Client: Which surface of the target, MerR from Enterococcus faecalis, does this nanobody cover?

Consultant: A patch of helices and adjoining loops, mixing charged and hydrophobic side chains. Every structure and binding verdict here comes from computation, not experiment.

Client: Here are the sequences, numbered sequentially rather than by an antibody scheme.

Target: MTTRTNPYDPKNSNLIKIGSNLKRLRNKKKLSIETFSEKVSLSSKSISNYERGLNLISIESIIRIHESGLFEEYNLLDLFQILIIDVFDSSEK

Starting nanobody: QVQLQESGGGLVQPGGSLRLSCAASGSSISRYFMGWYRQPPGKQREWVATIGLLGSTNYADSVKGRFAISRDNAKNTVYLQMNDLKPEDTAVYYCNADRSREESWGQGTQVTVSS

The two are predicted to dock like this:
């Protein structure tokens, strides 16, 4: 019964897209969730939940990712752009 | 999807300069993080410089003060000005366009710094 009466919830789609952006950043560094979580000082459960779209990544989590030094190619605003703002860019839909 | 074509590579003496260009087609680069990466002989590809949508720039420590990335969205082109070139800068240089769910790479342009 999920086909005709199951309109896509935009909020859930956005969390999934944000999570996929985080996963993409981690995969660019070729790190497992466990190793990535250790380097950015967050729990593996938090990273997993963010990547699966179960939780919205917190501002504090983004700051920790930036402070880890893993992404020298990006400043803090760049990380916000990549993880969050790009999901809402309507010119790409 | 954006397609990227690099140009401007070549052979240059140490201390010389080159300007790389990356022409984009298929889509406007205005919403992409643009970057330059390089692959030295026998080594893995490494990041060189990034320019964001609002013009923020970041550089690898090894090139700071010598290289300058810029973008011209009206010409759909990104540049890398390389000054004071050193033999260690010898590499294939790749242009990268990156947006949350989409990444594109050029084919690369060879830069060789040798006396």
């Amino acid at each position: 019964m999920t086909t005709r009466t199951n309109p896509y919830d935009p909020k859930n789609s956005n969390l999934i897209k944000i999570g996929s952006n985080l996963k993409r950043l981690r995969n660019k560094k070729k790190l497992s969730i466990e190793t990535f979580s250790e380097k950015v000082s967050l729990s593996s459960k938090s990273i997993s939940n963010y990547e699966r779209g179960l939780n919205l990544i917190s501002i504090e989590s983004i700051i920790r990712i930036h402070e880890s030094g893993l992404f020298e190619e990006y400043n803090l605003l760049d990380l916000f752009q990549i993880l969050i703002i790009d999901v809402f860019d309507s010119s790409e839909k | 999807q954006v397609q990227l074509q690099e140009s401007g590579g070549g052979l240059v003496q140490p201390g010389g300069s080159l300007r790389l260009s990356c022409a984009a087609s298929g889509s406007s680069i205005s919403r992409y993080f643009m970057g330059w990466y390089r692959q030295p002989p026998g080594k893995q590809r490494e990041w060189v410089a990034t320019i964001g949508l609002l013009g923020s720039t970041n550089y690898a420590d090894s090139v700071k003060g010598r290289f300058a990335i810029s973008r011209d969205n009206a010409k759909n082109t990104v540049y890398l000005q390389m000054n004071d070139l050193k033999p260690e800068d010898t590499a294939v240089y790749y242009c990268n366009a990156d947006r949350s769910r989409e990444e594109s790479w050029g084919q690369g342009t060879q830069v060789t710094v040798s006396s």

The binder's Ser56 hydrogen-bonds to target Asp78, Ser100's backbone bonds to Arg24, and Arg101 grazes the surface. Would S56L/S100A/R101A help or hurt the predicted interaction?

Consultant: Hurt. Leu56 rests on target Asn75 and Leu77, while Ala100 keeps the backbone bond. Losing the Asp78 bond may be the cost, though nothing isolates it.

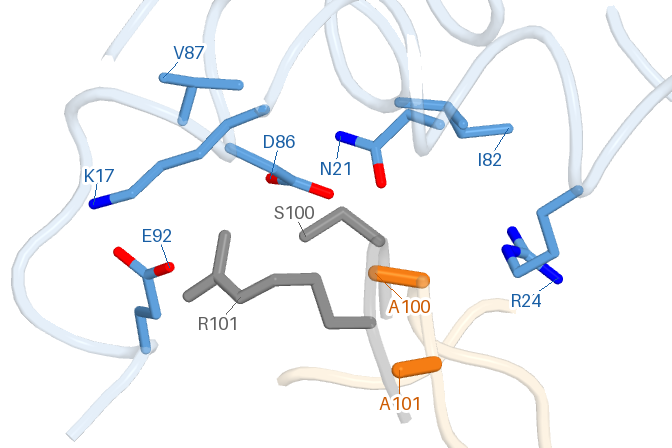
S100A/R101A near target Asn21, Arg24 and Asp86, with old side chains gray, new ones orange and target residues blue. The close-ups each come from a single predicted structure, whose polar contacts are dashed; the text counts only contacts that most of the models share.

Client: Binder Asn58 hydrogen-bonds to target Asp78 and the Glu73 backbone. Does N58R impair predicted binding?

Consultant: Yes. Arginine reaches the Glu72 backbone and lies against Tyr74 and Asn75, but binder positions 56 and 58 both release Asp78, apparently a poor trade here.

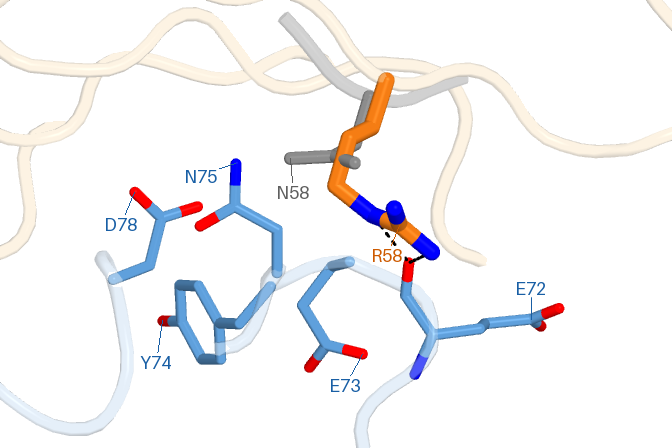
N58R beside target Glu72 to Asn75 and Asp78.

Client: Binder Asp98 forms salt bridges with target Arg24 and Lys28. Changing it along with Asn58 and Ser100, does N58S/D98N/S100N help or hurt?

Consultant: Hurts badly, in prediction, and no reliable pose emerges. Neutralizing an acid that faces basic residues is a plausible cause.

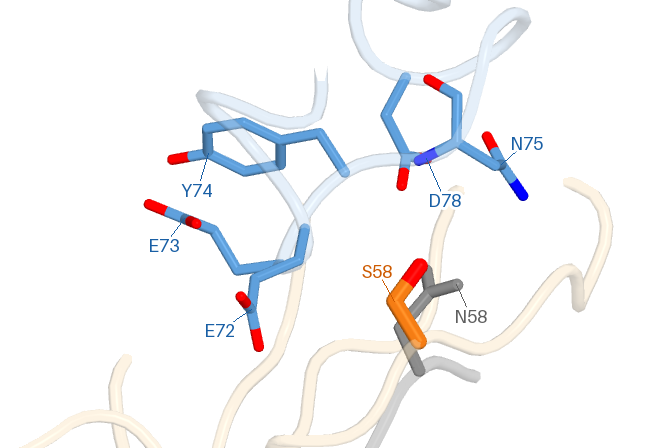
N58S beside target Glu73 and Asp78.

Client: Binder Leu53 brushes target Gln81, while Ser56 and Asn58 share Asp78. Would L53F/S56Q/N58S help or hurt?

Consultant: Hurt, by a wide predicted margin. The binder's placement becomes uncertain, perhaps because both Asp78 partners change length.

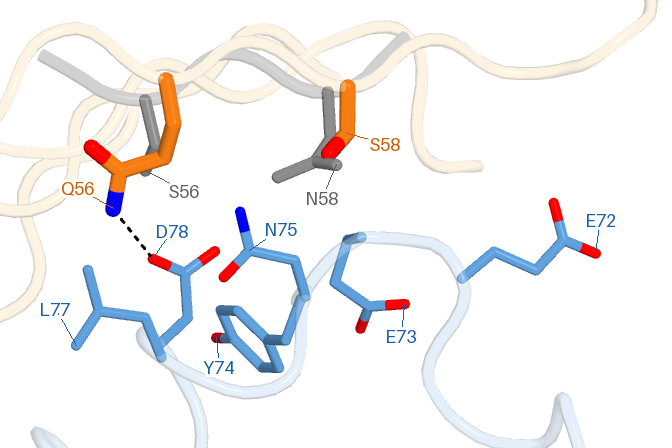
N58S/S56Q near target Glu73, Asn75 and Asp78.

Client: Binder Thr50 sits against target Glu73 and bonds to its backbone. With Ser100 by Arg24 and the peripheral Arg101 also changing, does T50Y/S100Q/R101Q impair binding?

Consultant: Yes, severely in the model, with no dependable pose. Tyrosine might be too bulky there, but the glutamines could also contribute.

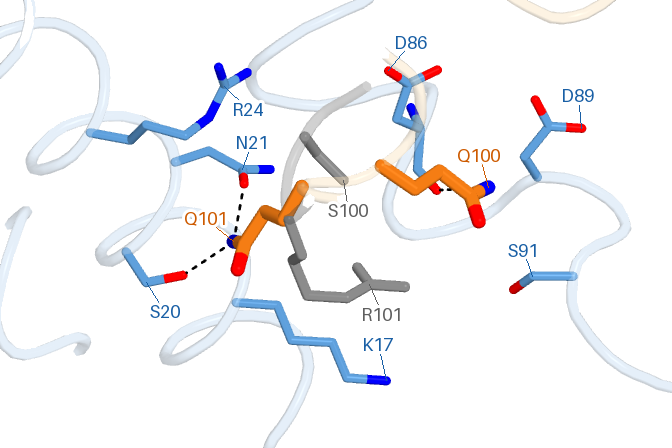
R101Q/S100Q near target Asn21, Arg24 and Asp86.

Client: Binder Leu53 and Arg99 only skim the target, while Asp98 pairs with Arg24 and Lys28. Does L53V/D98E/R99K help or hurt?

Consultant: Helps, by prediction, and this becomes the working design. Glu98 keeps the salt bridges and also packs against and hydrogen-bonds to target Tyr74. Binder Ser100 gains bonds to Asn21 and Asp86, though Asn58 loses its own. Glutamate's reach may explain the gain, but it isn't tested alone.

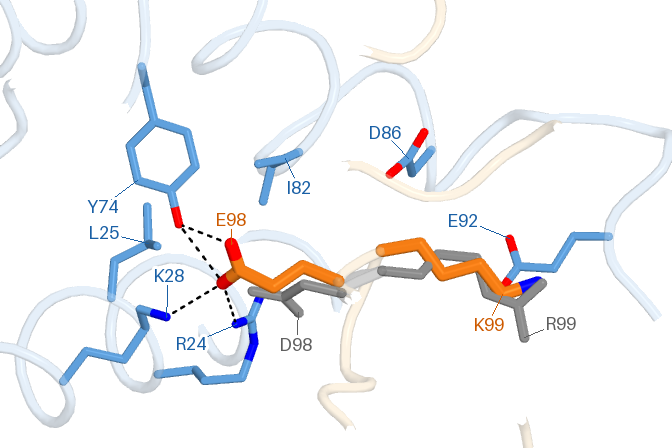
D98E/R99K near target Arg24, Lys28 and Tyr74.

Client: Binder Arg101 now pairs with target Glu92, lies against the like-charged Lys17, and bonds to Asn21 through its backbone. Would R101S help or hurt?

Consultant: Hurt, the model says. Of those contacts, only the backbone bond survives. Relieving repulsion apparently doesn't repay the lost packing and salt bridge.

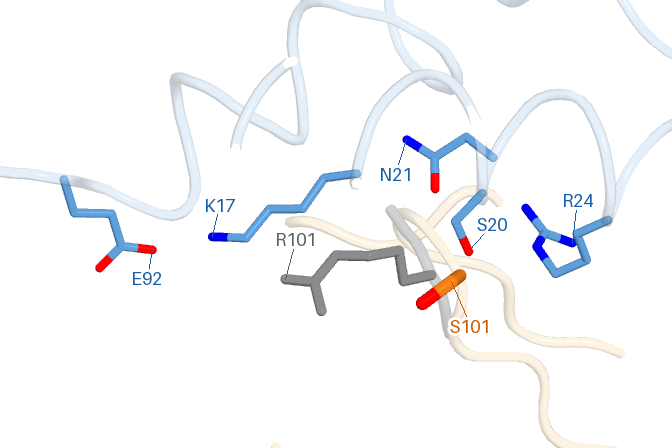
R101S near target Lys17, Asn21 and Glu92.

Client: Binder Phe33 packs against target Tyr74, Asp78 and Ile82, Asn58 against Glu73, and Ser100 bonds to Asn21 and Asp86. Does F33L/N58D/S100A impair binding?

Consultant: Yes, predicted binding drops. Leu33 keeps the same partners and Ala100 nestles in, but Asp58 makes little contact. An acid may sit poorly beside the target's Glu72 and Glu73.

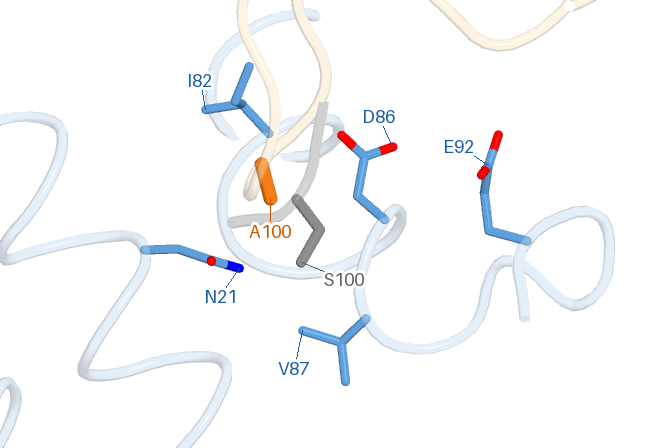
S100A near target Asn21, Ile82 and Asp86.

Client: Binder Gly52 lightly touches target Asp78. Changing it along with those same Phe33 and Ser100 sites, does F33D/G52R/S100P help or hurt?

Consultant: Hurts greatly; the prediction finds no convincing arrangement. Charge against Ile82, crowding at 52 and a stiffened loop are all candidates.

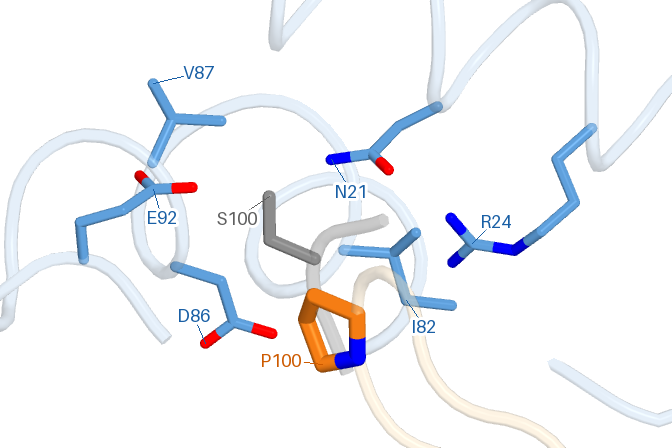
S100P near target Asn21, Arg24 and Asp86.

Client: Would S100G alone, at the serine bonded to target Asn21 and Asp86, help or hurt?

Consultant: Hurt, as modelled. Glycine's backbone bonds to Arg24 instead, while binder Glu98 loses its Arg24 salt bridge and Tyr74 packing. The loop seems to settle less favorably in this sequence.

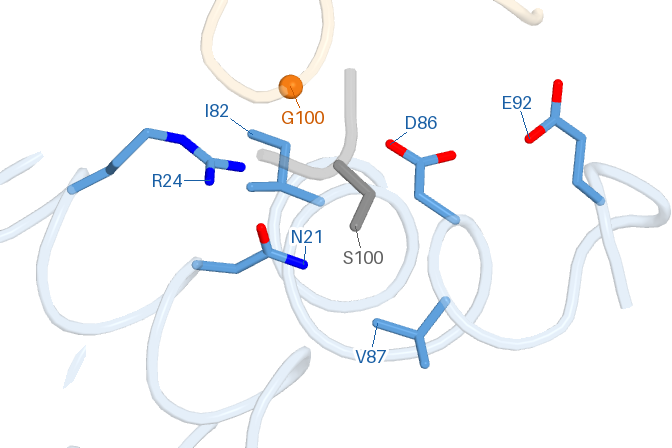
S100G near target Asn21, Arg24 and Asp86.

Client: Binder Glu103 forms a salt bridge with target Lys28. Does E103W impair binding?

Consultant: Yes, the predicted loss is large. Tryptophan leans on Arg24 but cannot replace the charge pair, suggesting this basic patch needs an acid.

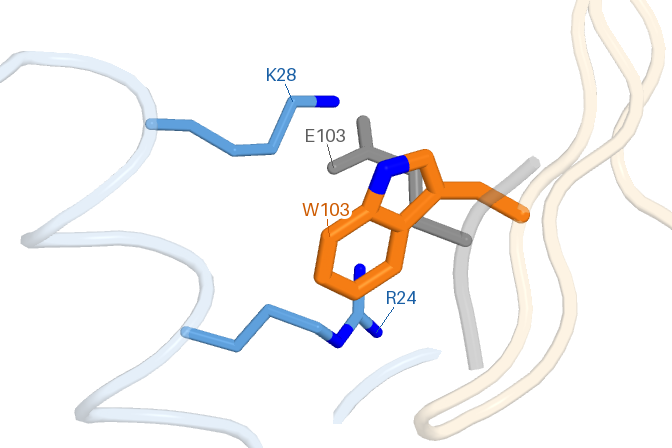
E103W beside target Arg24 and Lys28.

Client: At the binder threonine bonded to target Glu73's backbone, does T50K help or hurt?

Consultant: Hurts, in the computed complex. Lysine bonds to Tyr74 instead, but brings its charge close to target Lys28, which probably repels it.

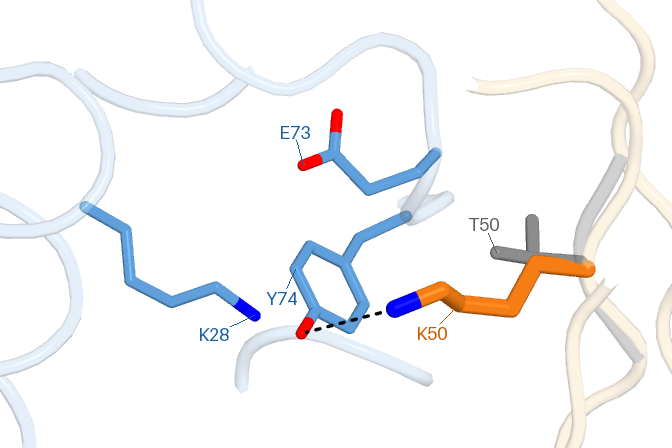
T50K near target Lys28, Glu73 and Tyr74.

Client: Binder Ser56 now bonds to target Asn75 and Asp78, with Phe33 and Thr50 placed as before. Would F33L/T50P/S56R help or hurt?

Consultant: Hurt, by prediction. Leu33 loses Asp78, Pro50 merely touches Glu73, and Arg56 lies against Leu77. The hydrogen bonds forfeited at 50 and 56 likely matter.

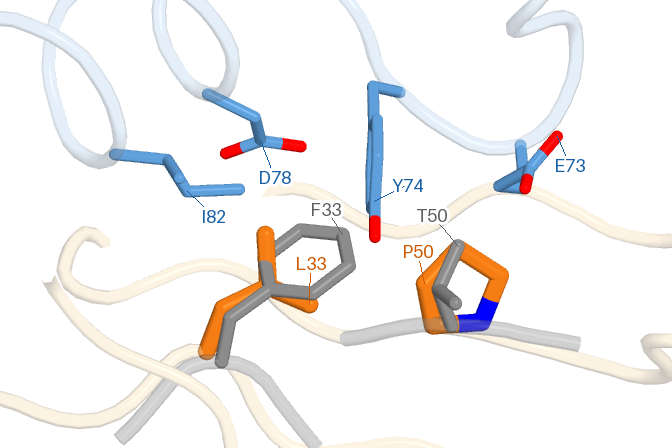
F33L/T50P near target Glu73, Tyr74 and Ile82.

Client: Binder Arg31 skims target Asp89, Leu54 skims Leu77, and Glu98 engages Arg24, Lys28 and Tyr74. Does R31D/L54F/E98D impair binding?

Consultant: Yes, modelled binding weakens. Asp98 keeps the salt bridges but loses Tyr74, Asp31 faces a like charge in Asp89, and Phe54 hardly engages. Either aspartate could be responsible.

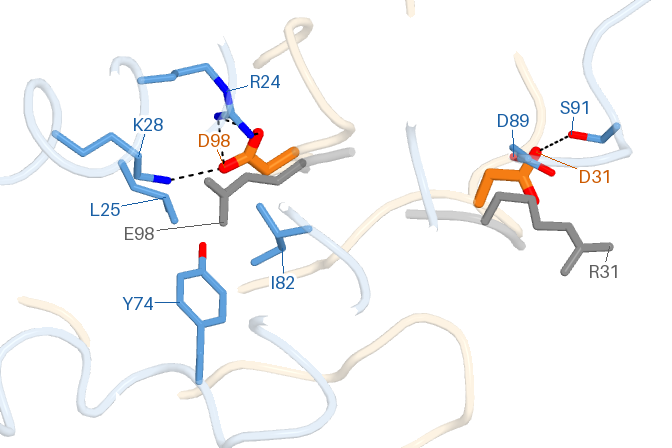
E98D/R31D near target Arg24, Lys28, Tyr74 and Asp89.

Client: Binder Glu102 just reaches target Arg24, Glu98 pairs with it, and Arg101 pairs with Glu92. Does E98R/R101K/E102R help or hurt?

Consultant: Hurts heavily, with no trustworthy pose predicted. Turning acids into arginines opposite Arg24 and Lys28 probably swaps attraction for repulsion.

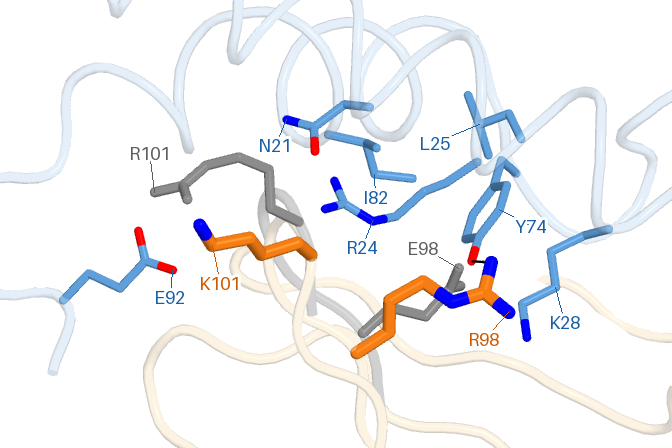
E98R/R101K near target Arg24, Lys28 and Glu92.

Client: Binder Phe33 still covers target Tyr74, Asp78 and Ile82, Asn58 touches Glu73, and Arg101 lies by Lys17 and Glu92. Would F33I/N58R/R101I help or hurt?

Consultant: Help, the prediction says, so this is the new working design. Ile33 trades Tyr74 for Gln81, while Arg58 packs against Tyr74 and Asn75 and bonds to Glu72's backbone. Ile101 keeps the Asn21 backbone bond without a charge near Lys17. Arg58 fared worse alone earlier, but now has no Asn58 hydrogen bonds to sacrifice. Credit can't be apportioned.

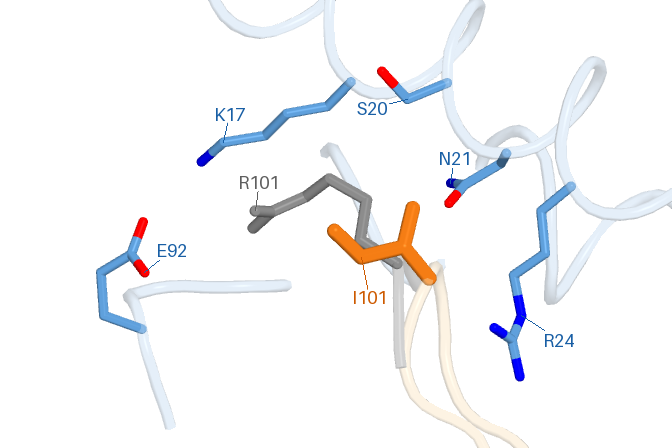
R101I near target Lys17, Ser20 and Asn21.

Client: Binder Ser100 still bonds to target Asn21 and Asp86. Does S100G impair binding in this design?

Consultant: No, it greatly improves predicted binding and is carried forward. Glycine's backbone bonds to both Arg24 and Asp86, binder Glu98 regains Tyr74 packing, and framework Tyr37 bonds to target Lys28. The same substitution hurt before, so its flexibility seems useful only with suitable neighbors, possibly Ile101.

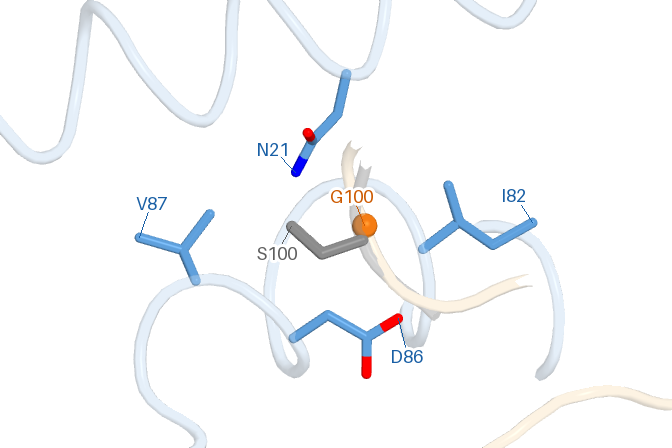
S100G near target Asn21, Ile82 and Asp86.

Client: Binder Ser27 and Ser28 make no lasting contact, while Gly100 holds target Arg24 and Asp86. Does S27T/S28M/G100P help or hurt?

Consultant: Hurts sharply, as computed. Thr27 and Met28 stay clear, and Pro100 only rests against Asp86. Proline is the likely cause, since it restricts the backbone and lacks an amide hydrogen.

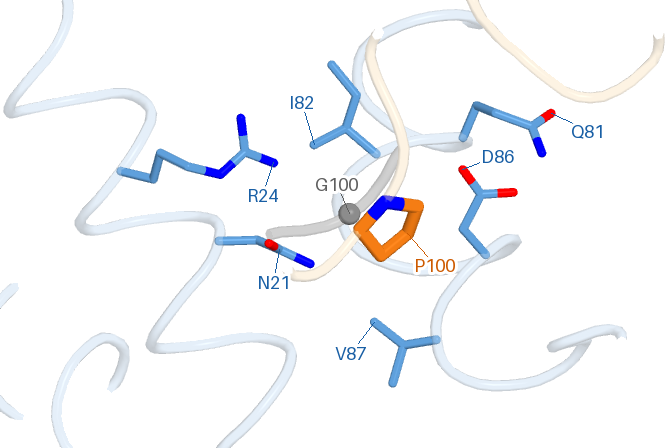
G100P near target Arg24 and Asp86.

Client: Which design comes out best?

Consultant: The one carrying F33I/L53V/N58R/D98E/R99K/S100G/R101I, predicted to bind far better than the start, with a confidently modelled interface.

Its sequence: QVQLQESGGGLVQPGGSLRLSCAASGSSISRYIMGWYRQPPGKQREWVATIGVLGSTRYADSVKGRFAISRDNAKNTVYLQMNDLKPEDTAVYYCNAEKGIEESWGQGTQVTVSS

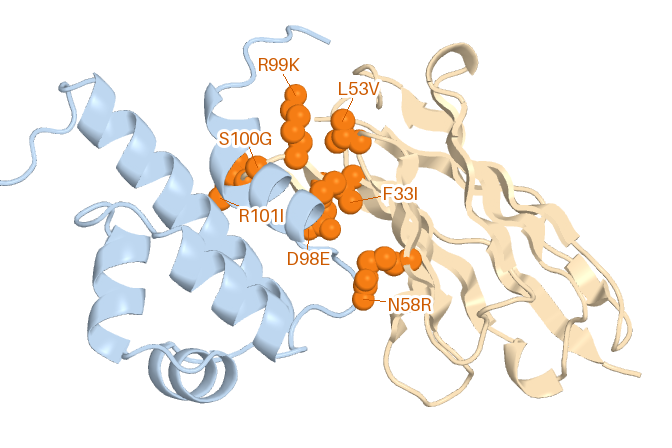
The final complex, target pale blue and binder pale orange, with side chains that differ from the start as orange spheres.

Client: So what does this target want?

Consultant: The predictions favor acids at binder positions 98 and 103, facing target Arg24 and Lys28, with glutamate at 98 also reaching Tyr74. They favor a hydrophobic side chain at 33 against Ile82, small hydrogen-bonding residues at 50 and 56 along the Glu73 to Asn75 loop, and Arg31 opposite Asp89.

Arg58, Gly100 and Ile101 are favored in combination: arginine lies along that loop, while the backbone at 100 and 101 bonds to target Asn21, Arg24 and Asp86. Arg58 and Gly100 each lowered predicted binding in an earlier setting.

The predictions argue against positive charge near Arg24 and Lys28, losing either acid, long or bulky residues at 50, and proline at 100, though several of those warnings rest on substitutions made together.